# Substitutions in a minibinder against a putative pterin-4-alpha-carbinolamine dehydratase

Target, a bacterial protein or one domain of it: MKEAFFMCAALTQSQIEEALKGLDGWSVEHAKLLKVYKLKDFKAALAFINLIGALAERLDHHPEIHNSWNRVTLRLCTHDAGGQITEKDLTLARAIQSVSLP

Starting binder, 89 residues: VRNPFEDAREPTVSFARRRSRRGEPTLNESTIPFRPDGNGPLRPSELLARLRAAARERAGRRRRTRWEATVEFRDRRGRPWPMTFDFLV

Here is the predicted structure of the unmutated complex.
Amino acid sequence: MKEAFFMCAALTQSQIEEALKGLDGWSVEHAKLLKVYKLKDFKAALAFINLIGALAERLDHHPEIHNSWNRVTLRLCTHDAGGQITEKDLTLARAIQSVSLP
Amino acid sequence: VRNPFEDAREPTVSFARRRSRRGEPTLNESTIPFRPDGNGPLRPSELLARLRAAARERAGRRRRTRWEATVEFRDRRGRPWPMTFDFLV
């Protein structure tokens, strides 16, 4: 399976910790990158989810999304790497961090 | 930038009331049609409004019931892309 041989390798704990220094509010929980966004209200949370969805489509890499009222929780991992964190997750987190909050 | 919800077929949707006590049955619904009347794409706000309305009806006289809805979209490669909404009605 040629495509499987080009999957991103899982990052070490040290690599993740170094990357987190540039990612305000991101942490690791249960082997996934996690950030909780608290928006102004429910409508802003939905608008944010739409922006994240468009970004995920552009990058062909999608987060787990959980919404509770004005809160949006994002969990990132790479399914093709056994659910571990890879450079794809860091790229997505950096892109998400650059989104202007609605 | 493409809105991932514009090209989705009707997503698979299930929702249930979250248990407030151990062992209490939950309301389950395996499929809810979420196409809006008309020809526009299904937007997240429209989906959530319909889920909340359905939950409100099922809650009856109960107040501030908690609900969880799972919406499963599929990406371009057919991979499931779950989204979970946790709300009160």

The target's site spans helical residues (F42, L46, I49, N50, G53, A54, E57, K88), a strand (E64, I65, H66, N67, S68) and loops (D60, H62, P63, W69, H79, D80). Every structure and effect on binding here comes from computation, not experiment.

Each round alters the parent sequence, the best binder so far, and is compared with it. The starting binder has no reliably modelled position on the target.

## Round 1: W81->S/F85->S

Problem: Is W81->S/F85->S predicted to improve on the parent sequence?

Solution: No, it is a step backward. Two aromatics on the binder's third strand become small and polar. Losing hydrophobic surface may hurt, but neither version docks convincingly, so contacts cannot confirm this.

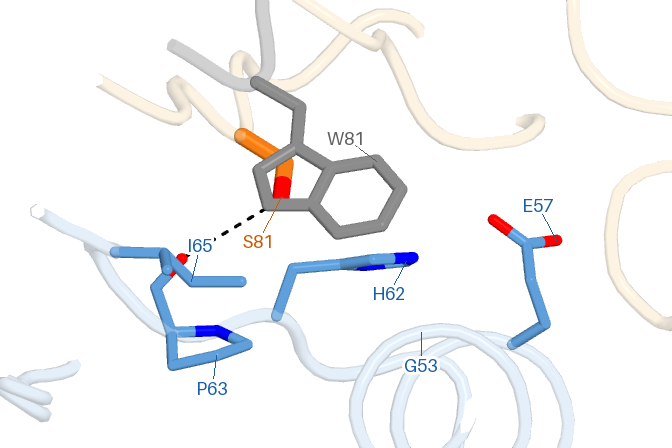
W81->S near target G53, H62 and P63, with the old side chain gray, the new one orange and target residues blue. Each close-up shows one of several predicted models, with close polar atoms joined by dashes; the description keeps to bonds found in a majority of the models.

## Round 2: R2->L/F85->L/D86->M

Problem: Is R2->L/F85->L/D86->M a favourable change for predicted binding?

Solution: No, unfavourable. It removes charges from an N-terminal loop and the third strand, along with an aromatic ring. Placement stays uncertain, and no single substitution can be blamed.

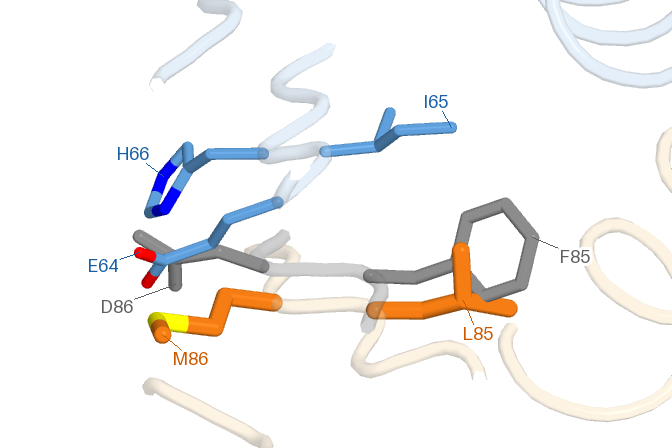
D86->M and F85->L near target E64, I65 and H66, with the old binder laid onto the new pose.

## Round 3: D86->T

Problem: Does D86->T improve, impair or maintain modelled binding?

Solution: It roughly maintains it. Threonine generally suits strands, but the binder still finds no definite position, and the parent sequence keeps D86.

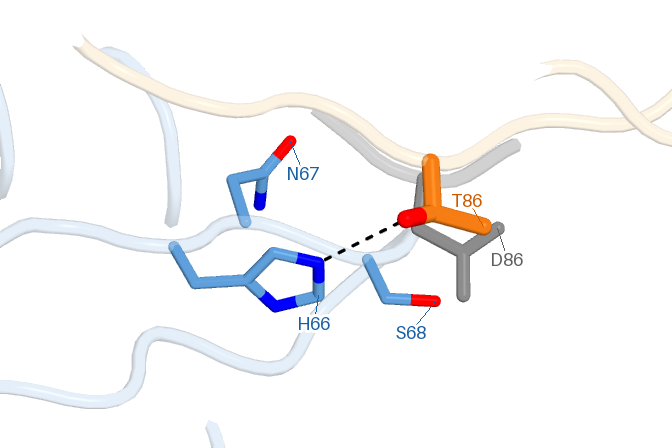
D86->T near target H66, N67 and S68.

## Round 4: R77->A/M83->Y

Problem: Should R77->A/M83->Y give tighter, looser or the same predicted binding?

Solution: Looser. A loop loses its positive charge and the third strand gains a bulky ring. Without a trustworthy complex, the cause remains open.

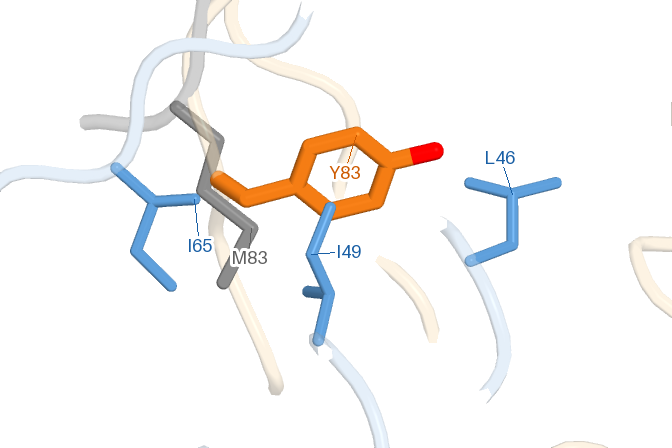
M83->Y near target L46, I49 and I65.

## Round 5: P44->S/F85->L

Problem: What is the call on P44->S/F85->L: keep, cut or indifferent?

Solution: Cut; predicted binding worsens. Serine replaces proline in the first helix, and docking remains unresolved. Every variant so far that replaces F85 fares worse, although none isolates it.

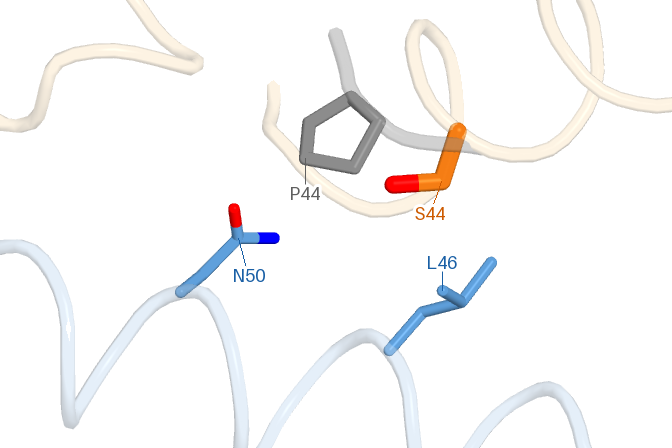
P44->S near target L46 and N50.

## Round 6: E68->R

Problem: Is E68->R expected to improve on the parent sequence?

Solution: Yes, and it is carried forward. With this charge reversal on its second strand, the binder acquires a credible position on the target. R68 itself only grazes target H66, too little to explain the gain.

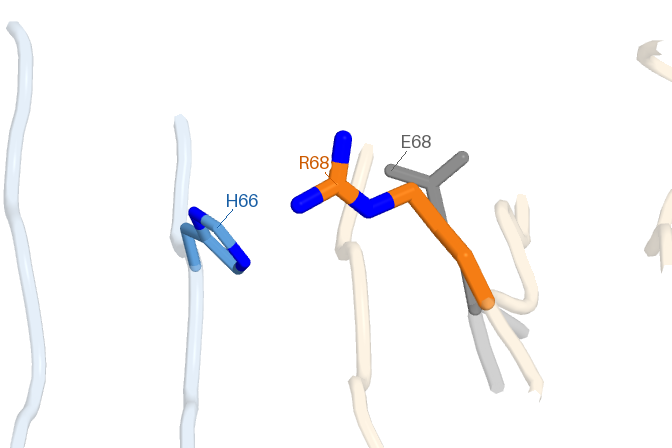
E68->R near target H66.

## Round 7: F87->I

Problem: Is F87->I favourable for modelled binding?

Solution: No, unfavourable. F87, on the third strand, just brushes target W69, yet with isoleucine the placement becomes unreliable. The ring may help support the binder's own fold.

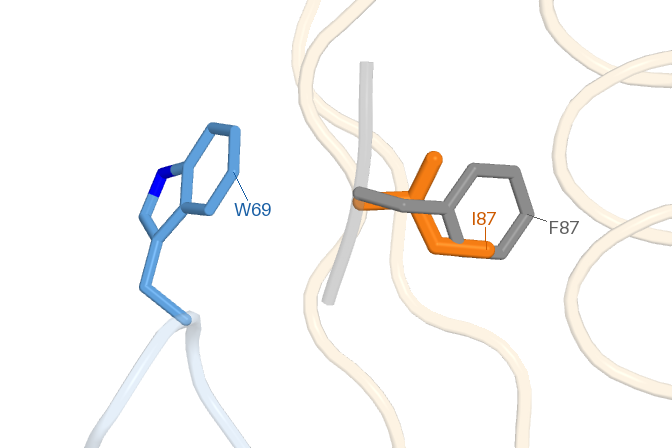
F87->I near target W69.

## Round 8: P82->G

Problem: Does P82->G improve, impair or maintain predicted binding?

Solution: It impairs it. P82 rests against target E64 and forms a backbone hydrogen bond with target I65. Glycine leaves the docking uncertain, perhaps because this part of the third strand needs proline's shape and rigidity.

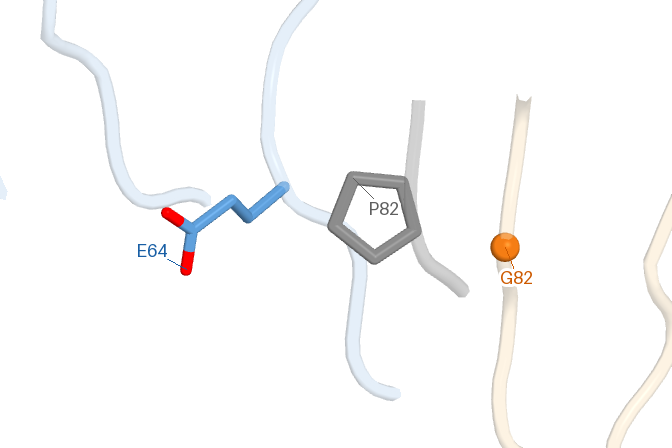
P82->G near target E64.

## Round 9: F85->Q

Problem: Is binding with F85->Q predicted to be tighter, looser or the same?

Solution: Much looser. The parent's F85 lies against target N67, and with glutamine there is no dependable complex. Although its neighbour is polar, this position seems to need a broad, nonpolar face.

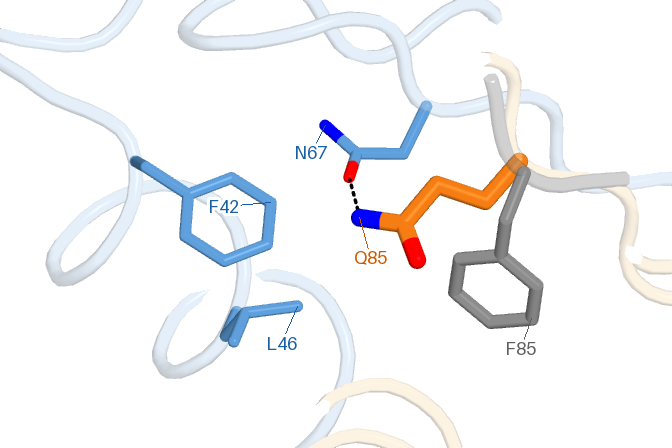
F85->Q near target F42, L46 and N67.

## Round 10: F85->H

Problem: Keep, cut or indifferent on F85->H?

Solution: Cut; computed binding worsens sharply. Histidine offers target N67 a smaller, more polar ring, and the binder loses its defined position. Aromaticity alone is apparently insufficient.

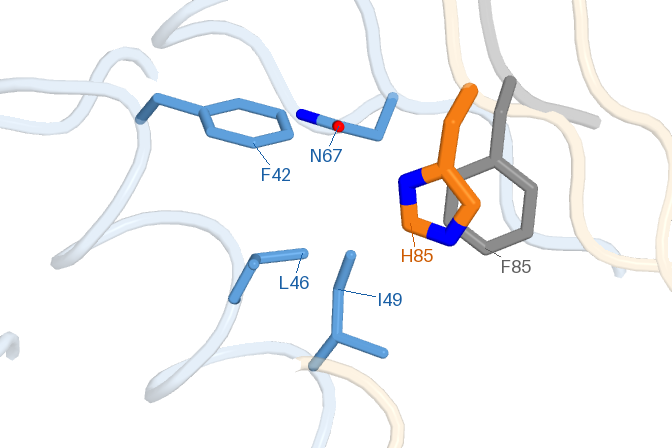
F85->H near target F42, L46, I49 and N67.

## Round 11: D75->Y/P82->D/F87->Y

Problem: Is D75->Y/P82->D/F87->Y a predicted improvement?

Solution: No, a large step backward. The parent's second-strand D75 touches target H62 and sits near the like-charged target D60, so removing its charge could help. However, D82 puts an acid where proline meets target E64, and Y87 adds a hydroxyl to the ring that skims target W69. No clear docking survives, and the effects cannot be separated.

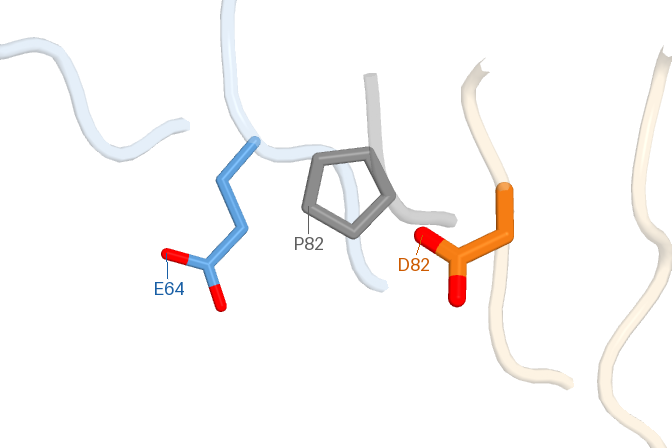
P82->D near target E64.

## Round 12: D86->Y

Problem: Is D86->Y a favourable change in the model?

Solution: No, strongly unfavourable. D86 hydrogen-bonds to target H66, nestles against target H66 and S68, and pairs its backbone with target N67. Tyrosine leaves no convincing complex, suggesting that this spot suits a compact polar group.

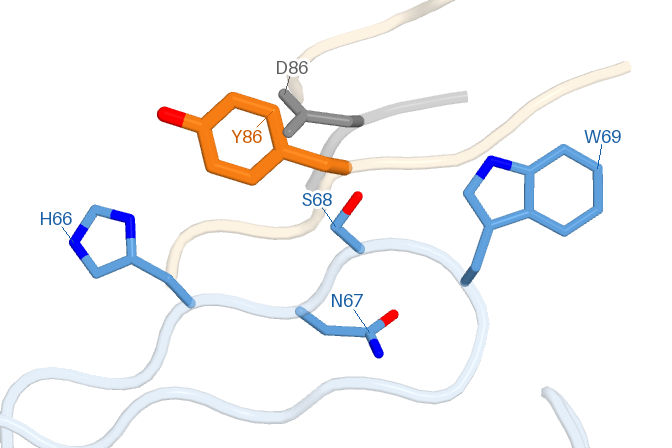
D86->Y near target H66, N67, S68 and W69.

## Round 13: S45->M/W81->Y/D86->L

Problem: Does S45->M/W81->Y/D86->L improve, impair or maintain expected binding?

Solution: It greatly impairs it, and the placement becomes doubtful. In the parent sequence, helical S45 lightly touches target L46, while W81 lies against target G53 and H62 and hydrogen-bonds to the backbone of target P63. Tyrosine lacks tryptophan's ring NH, and leucine cannot make aspartate's hydrogen bond to target H66. Any of the three could be responsible.

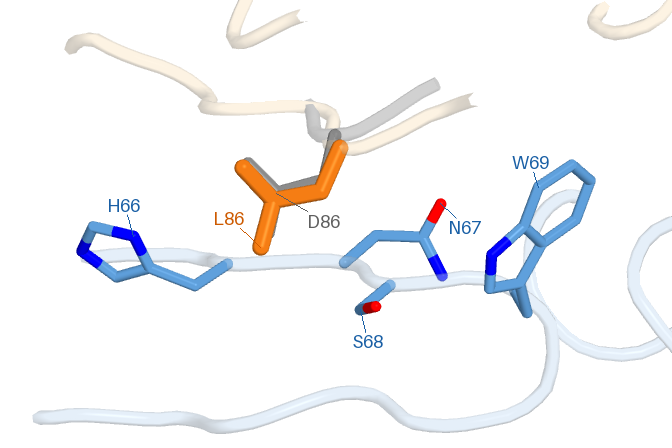
D86->L near target H66, N67, S68 and W69.

## Round 14: P44->A

Problem: Does P44->A give tighter, looser or the same modelled binding?

Solution: Much tighter, so it joins the parent sequence. Proline sits against target I49 and N50; alanine packs against target L46 and I49 and makes a backbone hydrogen bond to target N50. Elsewhere, binder V1 meets target A54, and binder R79 gains a salt bridge with target D80.

Alanine favours helices and has the backbone NH that proline lacks, which may let the first helix seat better. Serine has that NH too, but round 5 combines it with F85->L in a different parent.

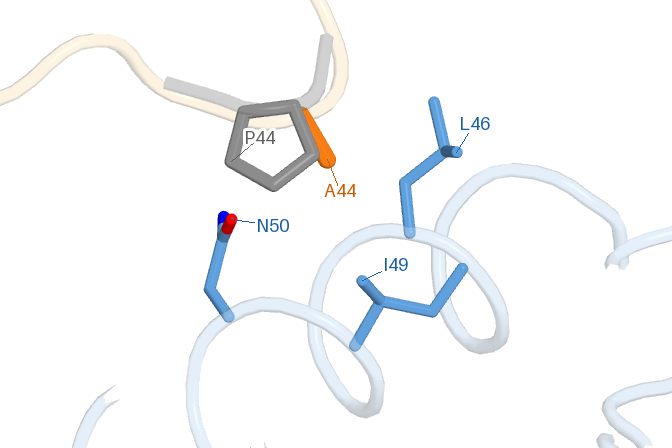
P44->A near target L46, I49 and N50.

## Round 15: L42->K/R68->E

Problem: What is the call on L42->K/R68->E: keep, cut or indifferent?

Solution: Keep; predicted binding improves. Binder loop position 42 has no lasting target contact with either residue, position 68 still only skims target H66, and binder V1 leaves target A54. These contacts do not explain the gain, but arginine at 68 is evidently dispensable in this background.

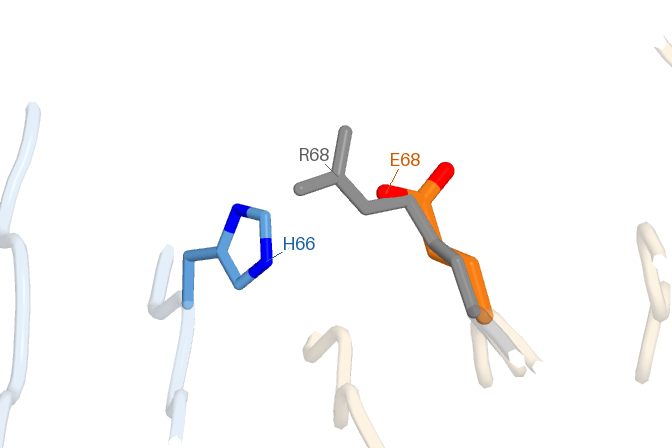
R68->E near target H66.

## Round 16: R43->D/L48->H/M83->L

Problem: Is R43->D/L48->H/M83->L predicted to improve on the parent sequence?

Solution: Yes, and all three are retained. Loop residue 43 remains in faint contact with target N50. Helical H48 keeps leucine's contact with target F42 but loses that with target L46. L83 covers target I49 and I65 as methionine does, preserving a hydrophobic match. Binder R2 gains a salt bridge with target E57, which may contribute, but no substitution can be credited alone.

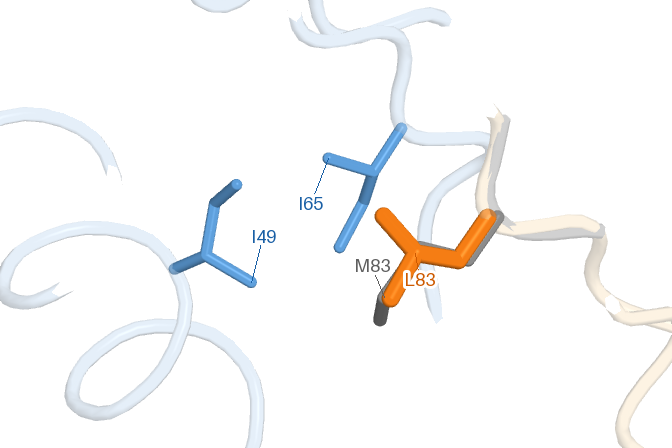
M83->L near target I49 and I65.

## Round 17: L27->V/N39->S/P82->I

Problem: Is L27->V/N39->S/P82->I favourable for predicted binding?

Solution: No, strongly unfavourable. Loop positions 27 and 39 make no persistent target contact before or after. I82 keeps the backbone bond to target I65 but loses proline's packing against target E64.

Binder R2 loses its salt bridge with target E57, binder R79 leaves target H79, and binder D75 trades one acidic target neighbour, D60, for another, E57. Binder R77 newly touches and salt-bridges target D60, apparently without compensating. Losing proline is a plausible cause, given round 8, but is not isolated here.

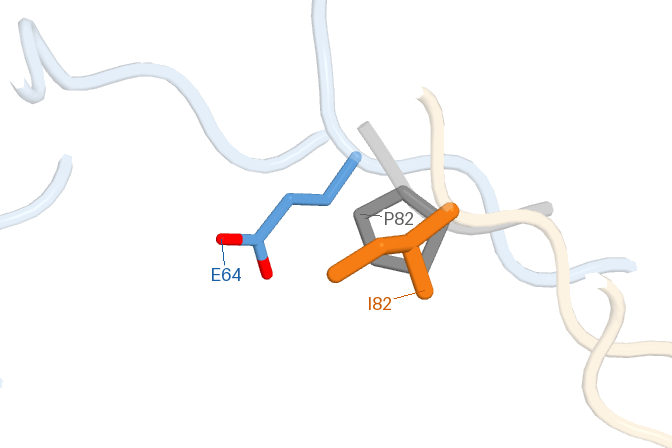
P82->I near target E64.

## The resulting binder

The best design comes from round 16: VRNPFEDAREPTVSFARRRSRRGEPTLNESTIPFRPDGNGPKDASELHARLRAAARERAGRRRRTRWEATVEFRDRRGRPWPLTFDFLV

It carries L42->K/R43->D/P44->A/L48->H/M83->L, with position 68 back to glutamate. It has a confidently modelled interface and is predicted to bind far better than the starting binder.

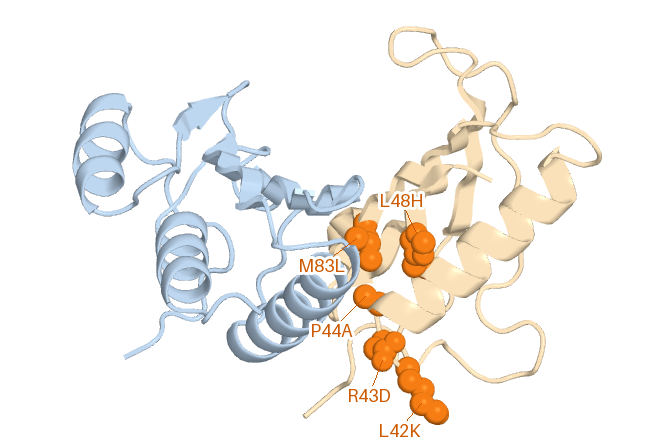
The whole final complex, with the target pale blue, the binder pale orange and side chains that differ from the start as orange spheres.

## What this target wants from a binder

The predictions favour a strand paired with the target's own, with backbone hydrogen bonds from binder P82, T84 and D86 to target I65 and N67. Along it, they favour proline at 82 against target E64, a nonpolar chain at 83 against target I49 and I65, and phenylalanine at 85 against target L46 and N67. Position 86 suits a small polar residue, with aspartate hydrogen-bonding to target H66 and S68. At the ends, binder W81 meets target H62, and binder L88 meets target W69.

On the target's helical face, the models prefer alanine to proline at binder position 44, beside target I49 and N50, while binder H48 covers target F42. Positive charges complement the acidic rim: binder R2 pairs with target E57, and binder R79 with target D60 and D80. Like charges remain close between binder D75 and target D60, and between binder R79 and target K88.

The predictions argue against glycine at 82, glutamine or histidine at 85, tyrosine at 86 and isoleucine at 87. Replacements of W81, and other replacements of P82, also fare badly, though only in combinations that leave their own share uncertain.